Researcher: A tyrosine sits near one end of this site, on a long helix lined with nonpolar side chains. The target is baculoviral IAP repeat-containing protein 5.1-A from Xenopus laevis.

Target sequence: MYSAKNRFVQAVQRLQDFKNMYDYDARLATFADWPFTENCKCTPESMAKAGFVHCPTENEPDVACCFFCLKELEGWEPDDDPWTEHSKRSANCGFLSLTKCVNDLTMEGFLRLEGDRIKSFYRKFSTVVLQYVEEEMTAATKRLLEYFSNQHHCSIDLDH

Starting minibinder, 75 residues: ERSRERREFAEELAEIQMRFAERVKKIYNSLSPSQREEFVEYVLRFVRNLKGFFSDKHIREQLEQLLDILIDIFQ

Computed backbone of the complex, before any changes:
């Protein structure tokens, strides 16, 4: 029962939650438990400026994810510059490509940007979505075969 | 590129949908007329429920197109 459906629902929830992360202060707030605060380049402020949100796991306290392109980075060292590390690994990130602050965009410009963010989600999770749909359709076919074969005196062969 | 990637996803989804439609058509044709009404109701409800699970308009539109294909098959 707890299947690809549950993983996809959780991913869609992240897409929705990250909509709020256009706001710098919202990103900064996610770094309250970030391990690097002093004598480092990868401070919470620098991480947030580079578009990251803190996404720790039980065993990995330094996982950060870009709210826009969804690139996850871990294994941070104090001398790592967040902007440089982000751009090296996600050169085409639409957030990093902005020449204006998000607040300075026209409504049309922002809608284009948000469309690109949603596109990044489906590009990254397209395999999960396709797998989910295929699994659901296969299961539905099998349920129908079983139901009508067992209760209606039909013999059905899909492989024929 | 944005357009190419969306087209590739749509094509892969469409292939999954067409395989489903082909399987559904096989079962439908093997059923008696009295069984077909219950089968059709289940299949259309299943696809409508799957469509309702997604919020993305492109996925929803593709699942709506699948409904149209299935309705045509059941004619």
């Amino acid at each position: 029962m707890y299947s690809a459906k549950n993983r996809f629902v959780q991913a869609v929830q992240r897409l929705q939650d990250f909509k709020n992360m256009y706001d710098y202060d919202a990103r900064l707030a996610t770094f309250a438990d970030w391990p690097f605060t002093e004598n480092c380049k990868c401070t919470p402020e620098s991480m947030a400026k580079a578009g990251f949100v803190h996404c720790p796991t039980e065993n990995e306290p330094d996982v950060a994810c870009c709210f826009f392109c969804l690139k996850e980075l871990e294994g941070w060292e104090p001398d790592d510059d967040p902007w440089t590390e982000h751009s090296k690994r996600s050169a085409n990130c639409g957030f990093l490509s902005l020449t204006k602050c998000v607040n300075d965009l026209t409504m049309e410009g922002f809608l284009r940007l948000e469309g690109d963010r949603i596109k990044s989600f489906y590009r990254k999770f397209s395999t999960v979505v396709l797998q989910y749909v295929e699994e659901e359709m296969t299961a539905a076919t099998k349920r129908l075969l079983e139901y009508f074969s067992n209760q209606h005196h039909c013999s059905i062969d899909l492989d024929h | 590129e944005r357009s190419r990637e969306r087209r590739e996803f749509a094509e892969e989804l469409a292939e999954i949908q067409m395989r489903f439609a082909e399987r559904v058509k096989k079962i439908y044709n093997s059923l008696s007329p009295s069984q077909r009404e219950e089968f059709v109701e289940y299949v259309l409800r299943f696809v409508r429920n799957l469509k309702g699970f997604f919020s993305d308009k492109h996925i929803r539109e593709q699942l709506e197109q699948l409904l149209d294909i299935l309705i045509d098959i059941f004619q």

Modeller: That is the target's Tyr122. Residues numbered above 75 always belong to the target, and lower ones to the binder unless stated. Every structure and binding change here is computed, not measured. Each mutant is compared with the reference, the best design so far.

Researcher: What do Glu5Gln and Leu13Gly do in helix 1?

Modeller: They are predicted to diminish binding sharply, leaving no reliable pose. Glu5 forms a salt bridge with Arg123, and Leu13 rests on Leu130 and Val133. Removing a charge and a nonpolar side chain could each contribute.

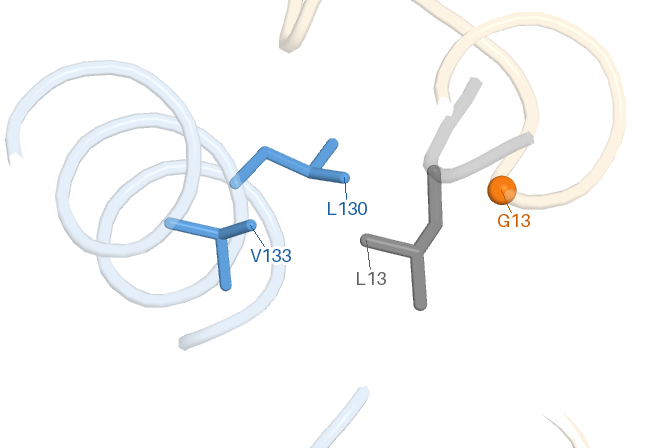
Leu13Gly laid onto the earlier pose beside Leu130 and Val133, with the old side chain gray, the new orange and target residues blue. Here and below, any dashes link polar atoms that lie close in one sampled model; some don't hold up in repeat predictions, and the text doesn't count them.

Researcher: And Tyr42Met, in helix 2?

Modeller: It is predicted to bind more tightly and becomes the reference. Tyrosine hydrogen-bonds to Arg143 and touches Leu144; methionine gives up that bond but reaches both Leu144 and Phe148. A flexible nonpolar chain apparently suits this patch.

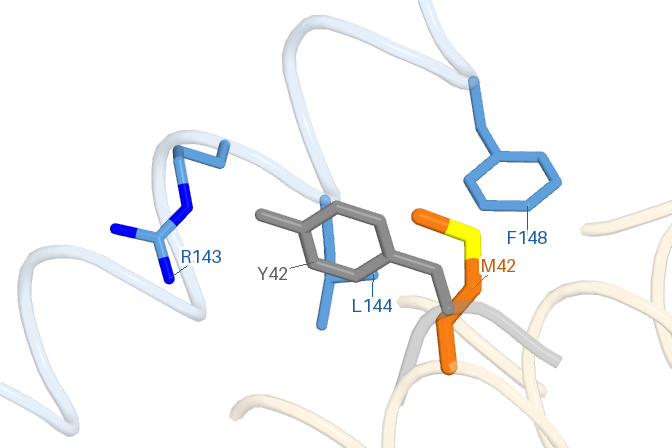
Tyr42Met with Arg143, Leu144 and Phe148.

Researcher: What about Arg6Lys with Ser30Gln, both in helix 1?

Modeller: Predicted binding is about the same, so neither is kept. Position 6 has no lasting contact either way. Gln30, longer than serine, reaches Ile156 and hydrogen-bonds to the Asp157 backbone, without a net benefit.

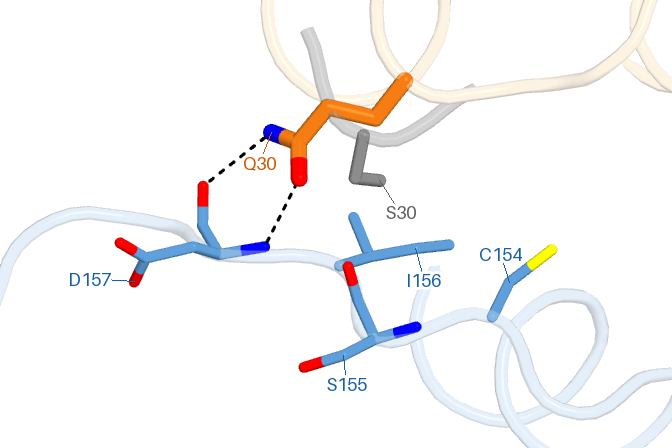
Ser30Gln beside Ile156 and Asp157.

Researcher: Suppose Ser30Gln comes with Arg2Trp, Gln35Asp and Phe39Leu.

Modeller: That mutant is predicted to bind better, and all four carry forward. Near the binder's N-terminus, Trp2 meets Ile118, Lys119 and Tyr122, where arginine has no stable contact. Gln30 again reaches the target's tail. In helix 2, Asp35 moves a hydrogen bond from Gln151 to His152, while Leu39 keeps Leu144 and Phe148. No single substitution can take the credit.

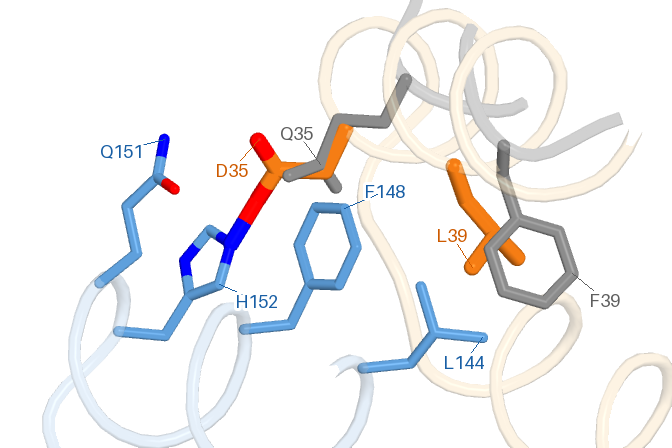
Gln35Asp and Phe39Leu with Leu144, Phe148, Gln151 and His152.

Researcher: How does Arg6Val fare?

Modeller: The model sees essentially no change in binding, and Arg6 stays. Valine gains a contact with Tyr122, but Trp2 loses Lys119, so contacts may simply be redistributed.

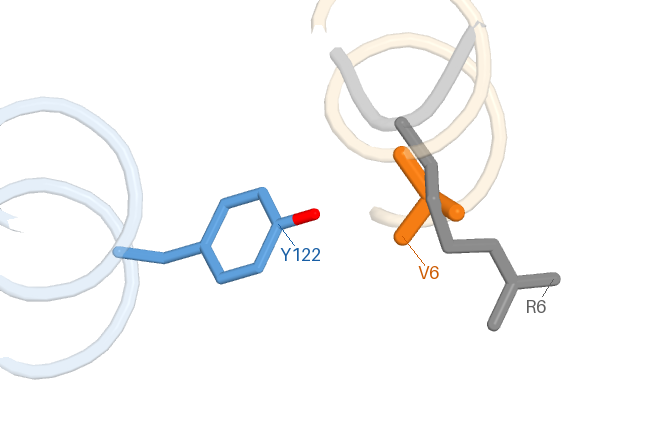
Arg6Val beside Tyr122.

Researcher: And Leu50Pro, in helix 2?

Modeller: It is far less likely to bind, by the model. Leucine leans on Glu136, whereas proline holds no contact. Lacking an amide hydrogen, proline probably also distorts the helix; nearby Phe53 loses the target's Phe8.

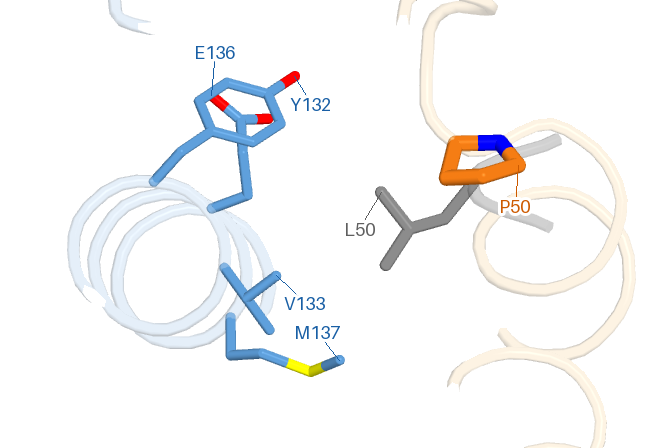
Leu50Pro near Tyr132, Val133, Glu136 and Met137.

Researcher: What happens with Val24Ile, Phe46Lys, Phe54Trp and Leu63Ile together?

Modeller: They are predicted to bind worse. Lys46, in helix 2, gains a salt bridge with Glu136 but loses Met137 and approaches the positive Arg143. In the following loop, Trp54 keeps Val129 and Tyr132 but loses Val133 and the target's Phe8. Positions 24 and 63 hardly engage the target, so I suspect the two phenylalanine replacements.

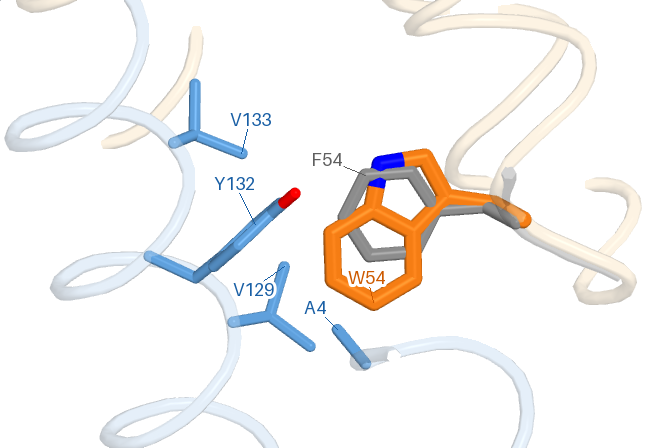
Phe54Trp with Val129, Tyr132 and Val133, the old binder laid onto the new pose.

Researcher: What about Trp2Leu with His58Val?

Modeller: The pair is predicted to boost binding and gives a new reference. Leu2 touches only Lys119, while Glu5 and Arg6 now meet Tyr122. Position 58, in helix 3, has no regular target contact in either form. The contacts don't clearly explain the gain.

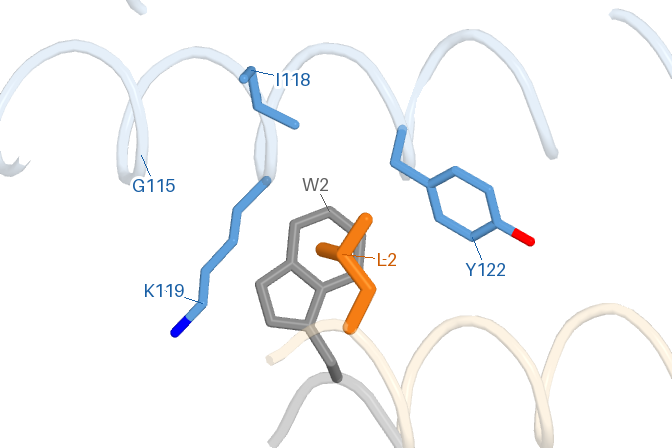
Trp2Leu near Ile118, Lys119 and Tyr122.

Researcher: And Phe20Arg, in helix 1?

Modeller: Predicted binding is much weaker, with no dependable pose. Phe20 lies against Met137, midway along the interface, where burying a charge is probably costly.

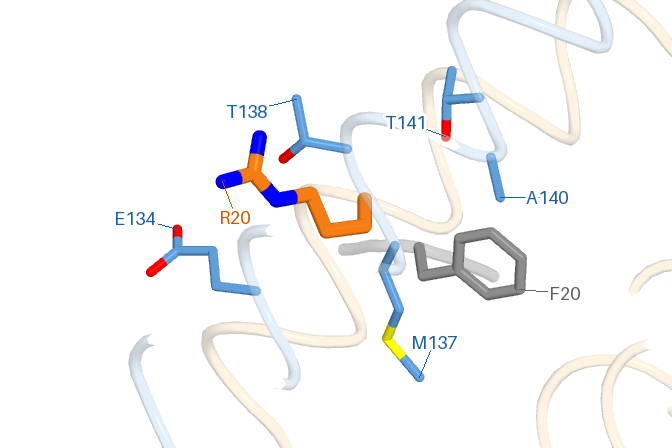
Phe20Arg laid onto the earlier pose near Met137 and Thr141.

Researcher: How about Ile16Val, Phe20Tyr, Arg23Trp and Leu39Ala?

Modeller: Together they leave predicted binding about level, and none is retained. Tyr20 keeps an aromatic ring on Met137, and Val16 shifts from Leu130 to Val133. Trp23 still touches Thr141 but loses the hydrogen bond and Leu158. Ala39 loses Leu144, which Ile27 picks up. Gains and losses may cancel.

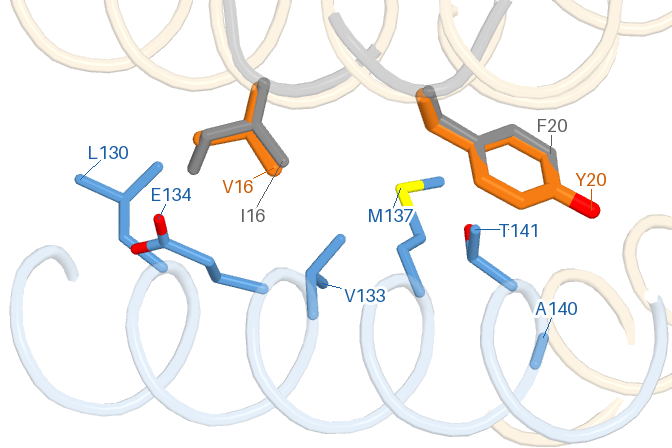
Ile16Val and Phe20Tyr with Leu130, Val133, Glu134 and Met137.

Researcher: What do Phe9Leu and Ile16Arg do in helix 1?

Modeller: This mutant is more likely to bind, by the model, and becomes the reference. Leu9 keeps Ser126 and Leu130, exchanging Val129 for Tyr122. Arg16 still lies along Leu130 and turns a packing contact with Glu134 into a salt bridge, a plausible advantage beside an acid. Asp56 also gains a hydrogen bond to Tyr122. Either substitution could be responsible.

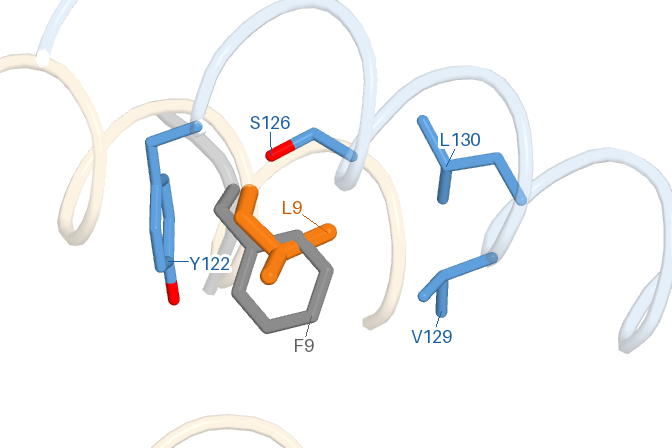
Phe9Leu with Tyr122, Ser126, Val129 and Leu130.

Researcher: And Leu9Glu with Leu31Met?

Modeller: They are predicted to bind far worse, and no trustworthy pose emerges. Leu31, in a loop, rests on Phe148, and methionine is a mild replacement. Putting a charge where Leu9 meets Tyr122 and Leu130 seems the likelier cause.

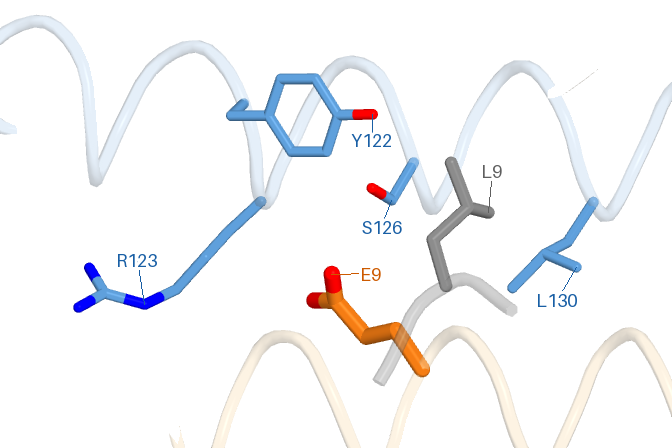
Leu9Glu laid onto the earlier pose near Tyr122, Ser126 and Leu130.

Researcher: What about Met18Glu with Ile59Val?

Modeller: Predicted binding hardly moves, so the reference stands. Position 18 makes no persistent target contact. In helix 3, the shorter Val59 loses Phe125 and only grazes Val129, suggesting those contacts matter little.

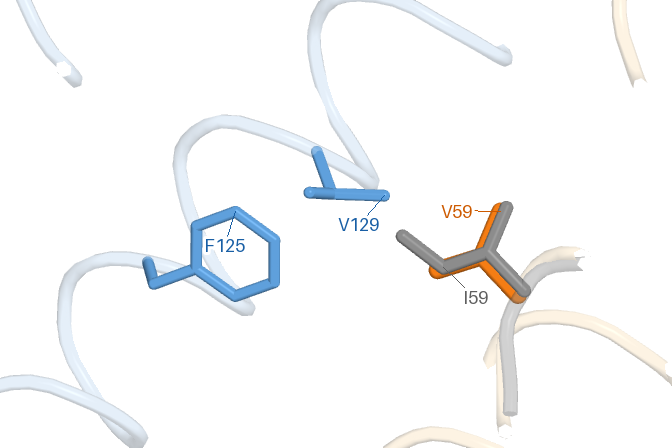
Ile59Val with Phe125 and Val129.

Researcher: How do Arg6Leu, Ile27Phe, Ser32Tyr and Asp35His fare?

Modeller: They are predicted to diminish binding greatly. Phe27, in helix 1, keeps Leu145 but trades Ile156 and Leu158 for Leu144 and Phe148. Lys26 and Gln30 also lose contacts with that tail, and His35 lacks aspartate's hydrogen bond to His152. Contacts at 6 and 32 are unchanged. A loosened hold on the tail may explain it.

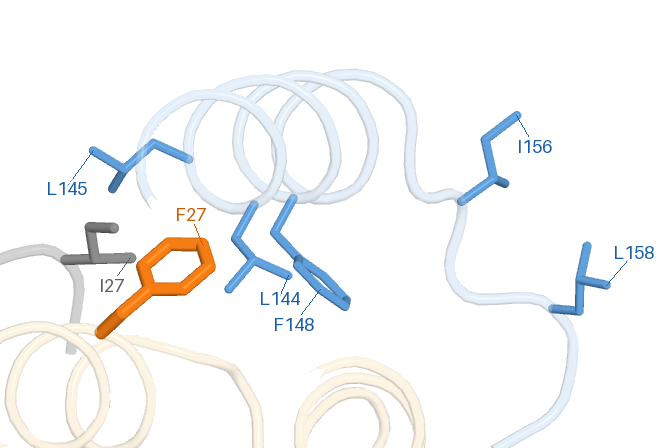
Ile27Phe with Leu144, Leu145, Phe148, Ile156 and Leu158.

Researcher: And Val24Met, in helix 1?

Modeller: It is predicted to bind about as well, and isn't adopted. Methionine reaches Thr141 and Leu144, unlike valine, but Arg23 and Val43 lose their packing against those same residues. It seems merely to displace its neighbours.

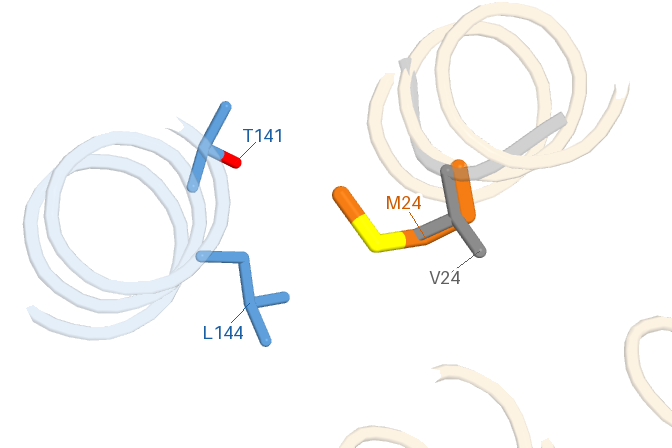
Val24Met with Thr141 and Leu144.

Researcher: What does Glu1Ser do at the N-terminus?

Modeller: It makes no appreciable difference to predicted binding, and Glu1 stays. Both residues only brush Lys119, so the charge appears dispensable.

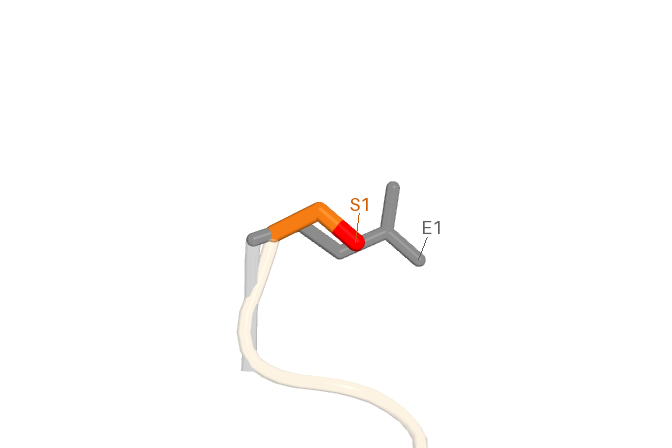
Glu1Ser, with no target residue close enough to draw.

Researcher: What about Arg6Thr with Gln30Gly?

Modeller: That mutant is predicted to bind much more weakly. Thr6 scarcely reaches Tyr122, and Gly30 loses both Ile156 and the bond to the Asp157 backbone. Glycine may also destabilize the end of helix 1, though the substitutions can't be separated.

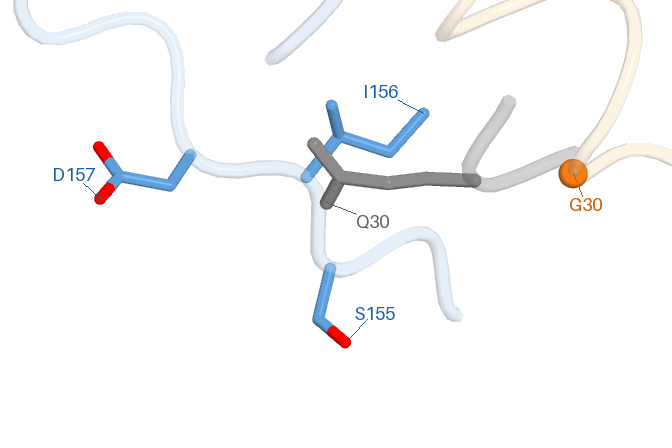
Gln30Gly near Ser155, Ile156 and Asp157.

Researcher: And Glu5Asn?

Modeller: It is less likely to bind, by the model. Glutamate lies against Lys119 and Tyr122 and pairs with Arg123. Asparagine, shorter and neutral, only skims the two basic residues, so both reach and charge probably count.

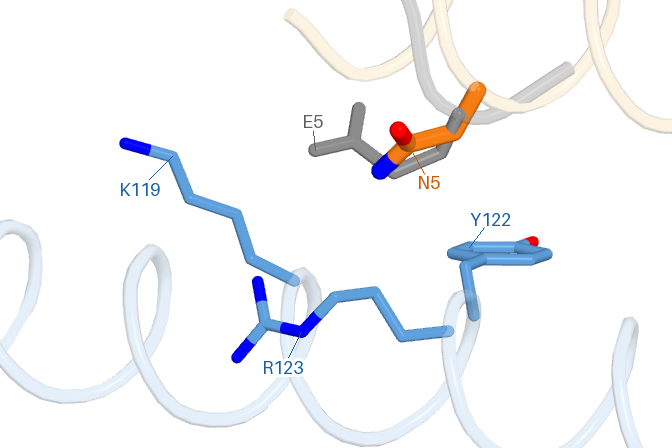
Glu5Asn with Lys119, Tyr122 and Arg123.

Researcher: How does Leu39Phe fare, restoring the starting residue?

Modeller: Predicted binding is much the same, and leucine remains. Both side chains meet Leu144 and Phe148, which suggests Phe39Leu contributes little to the earlier gain.

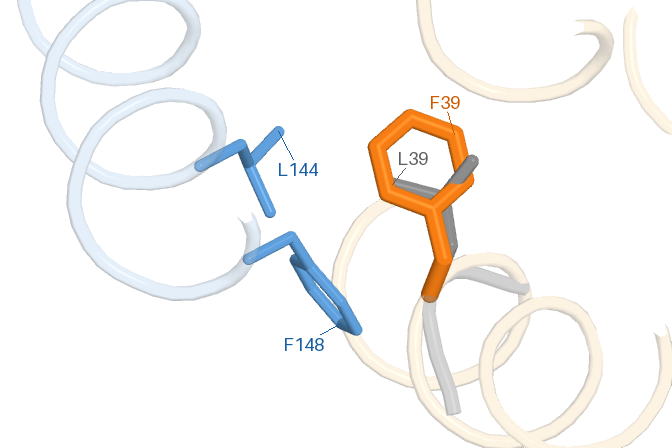
Leu39Phe with Leu144 and Phe148.

Researcher: Which design comes out best overall?

Modeller: The one carrying Arg2Leu, Phe9Leu, Ile16Arg, Ser30Gln, Gln35Asp, Phe39Leu, Tyr42Met and His58Val. It is predicted to bind far better than the start, with a confidently modelled interface.

Its sequence: ELSRERRELAEELAERQMRFAERVKKIYNQLSPSDREELVEMVLRFVRNLKGFFSDKVIREQLEQLLDILIDIFQ

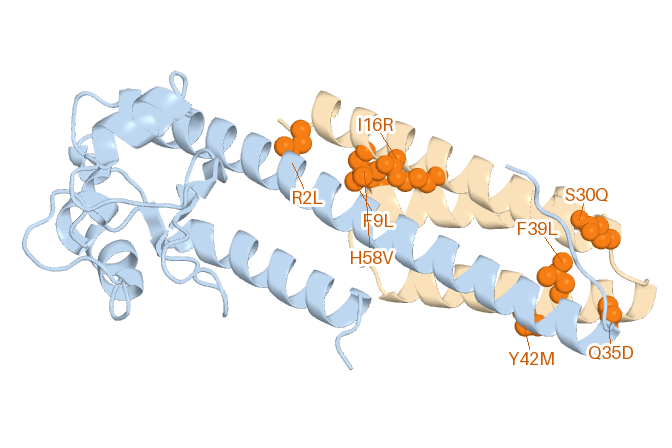
The whole final complex, target pale blue and binder pale orange, with side chains that differ from the start as orange spheres.

Researcher: So what does this target want from a binder?

Modeller: The predictions favor nonpolar side chains along its long helix: leucines at 9 and 13 around Leu130, an aromatic at 20 on Met137, methionine at 42 and leucine or phenylalanine at 39 against Leu144 and Phe148. Phe46 covers Met137 and Ala140, and Phe54 meets Val129, Tyr132 and Val133.

Along the edges, they favor Glu5 opposite Arg123, Arg16 opposite Glu134 and Asp35 by His152, with Ile27 and Gln30 holding the target's tail. Support for many of these comes only from combined substitutions.

The predictions argue against charge at 20 and probably at 9 and 46, proline at 50, a short neutral residue at 5, and possibly glycine at 13 or 30. They don't reward extra contacts that merely replace a neighbour's.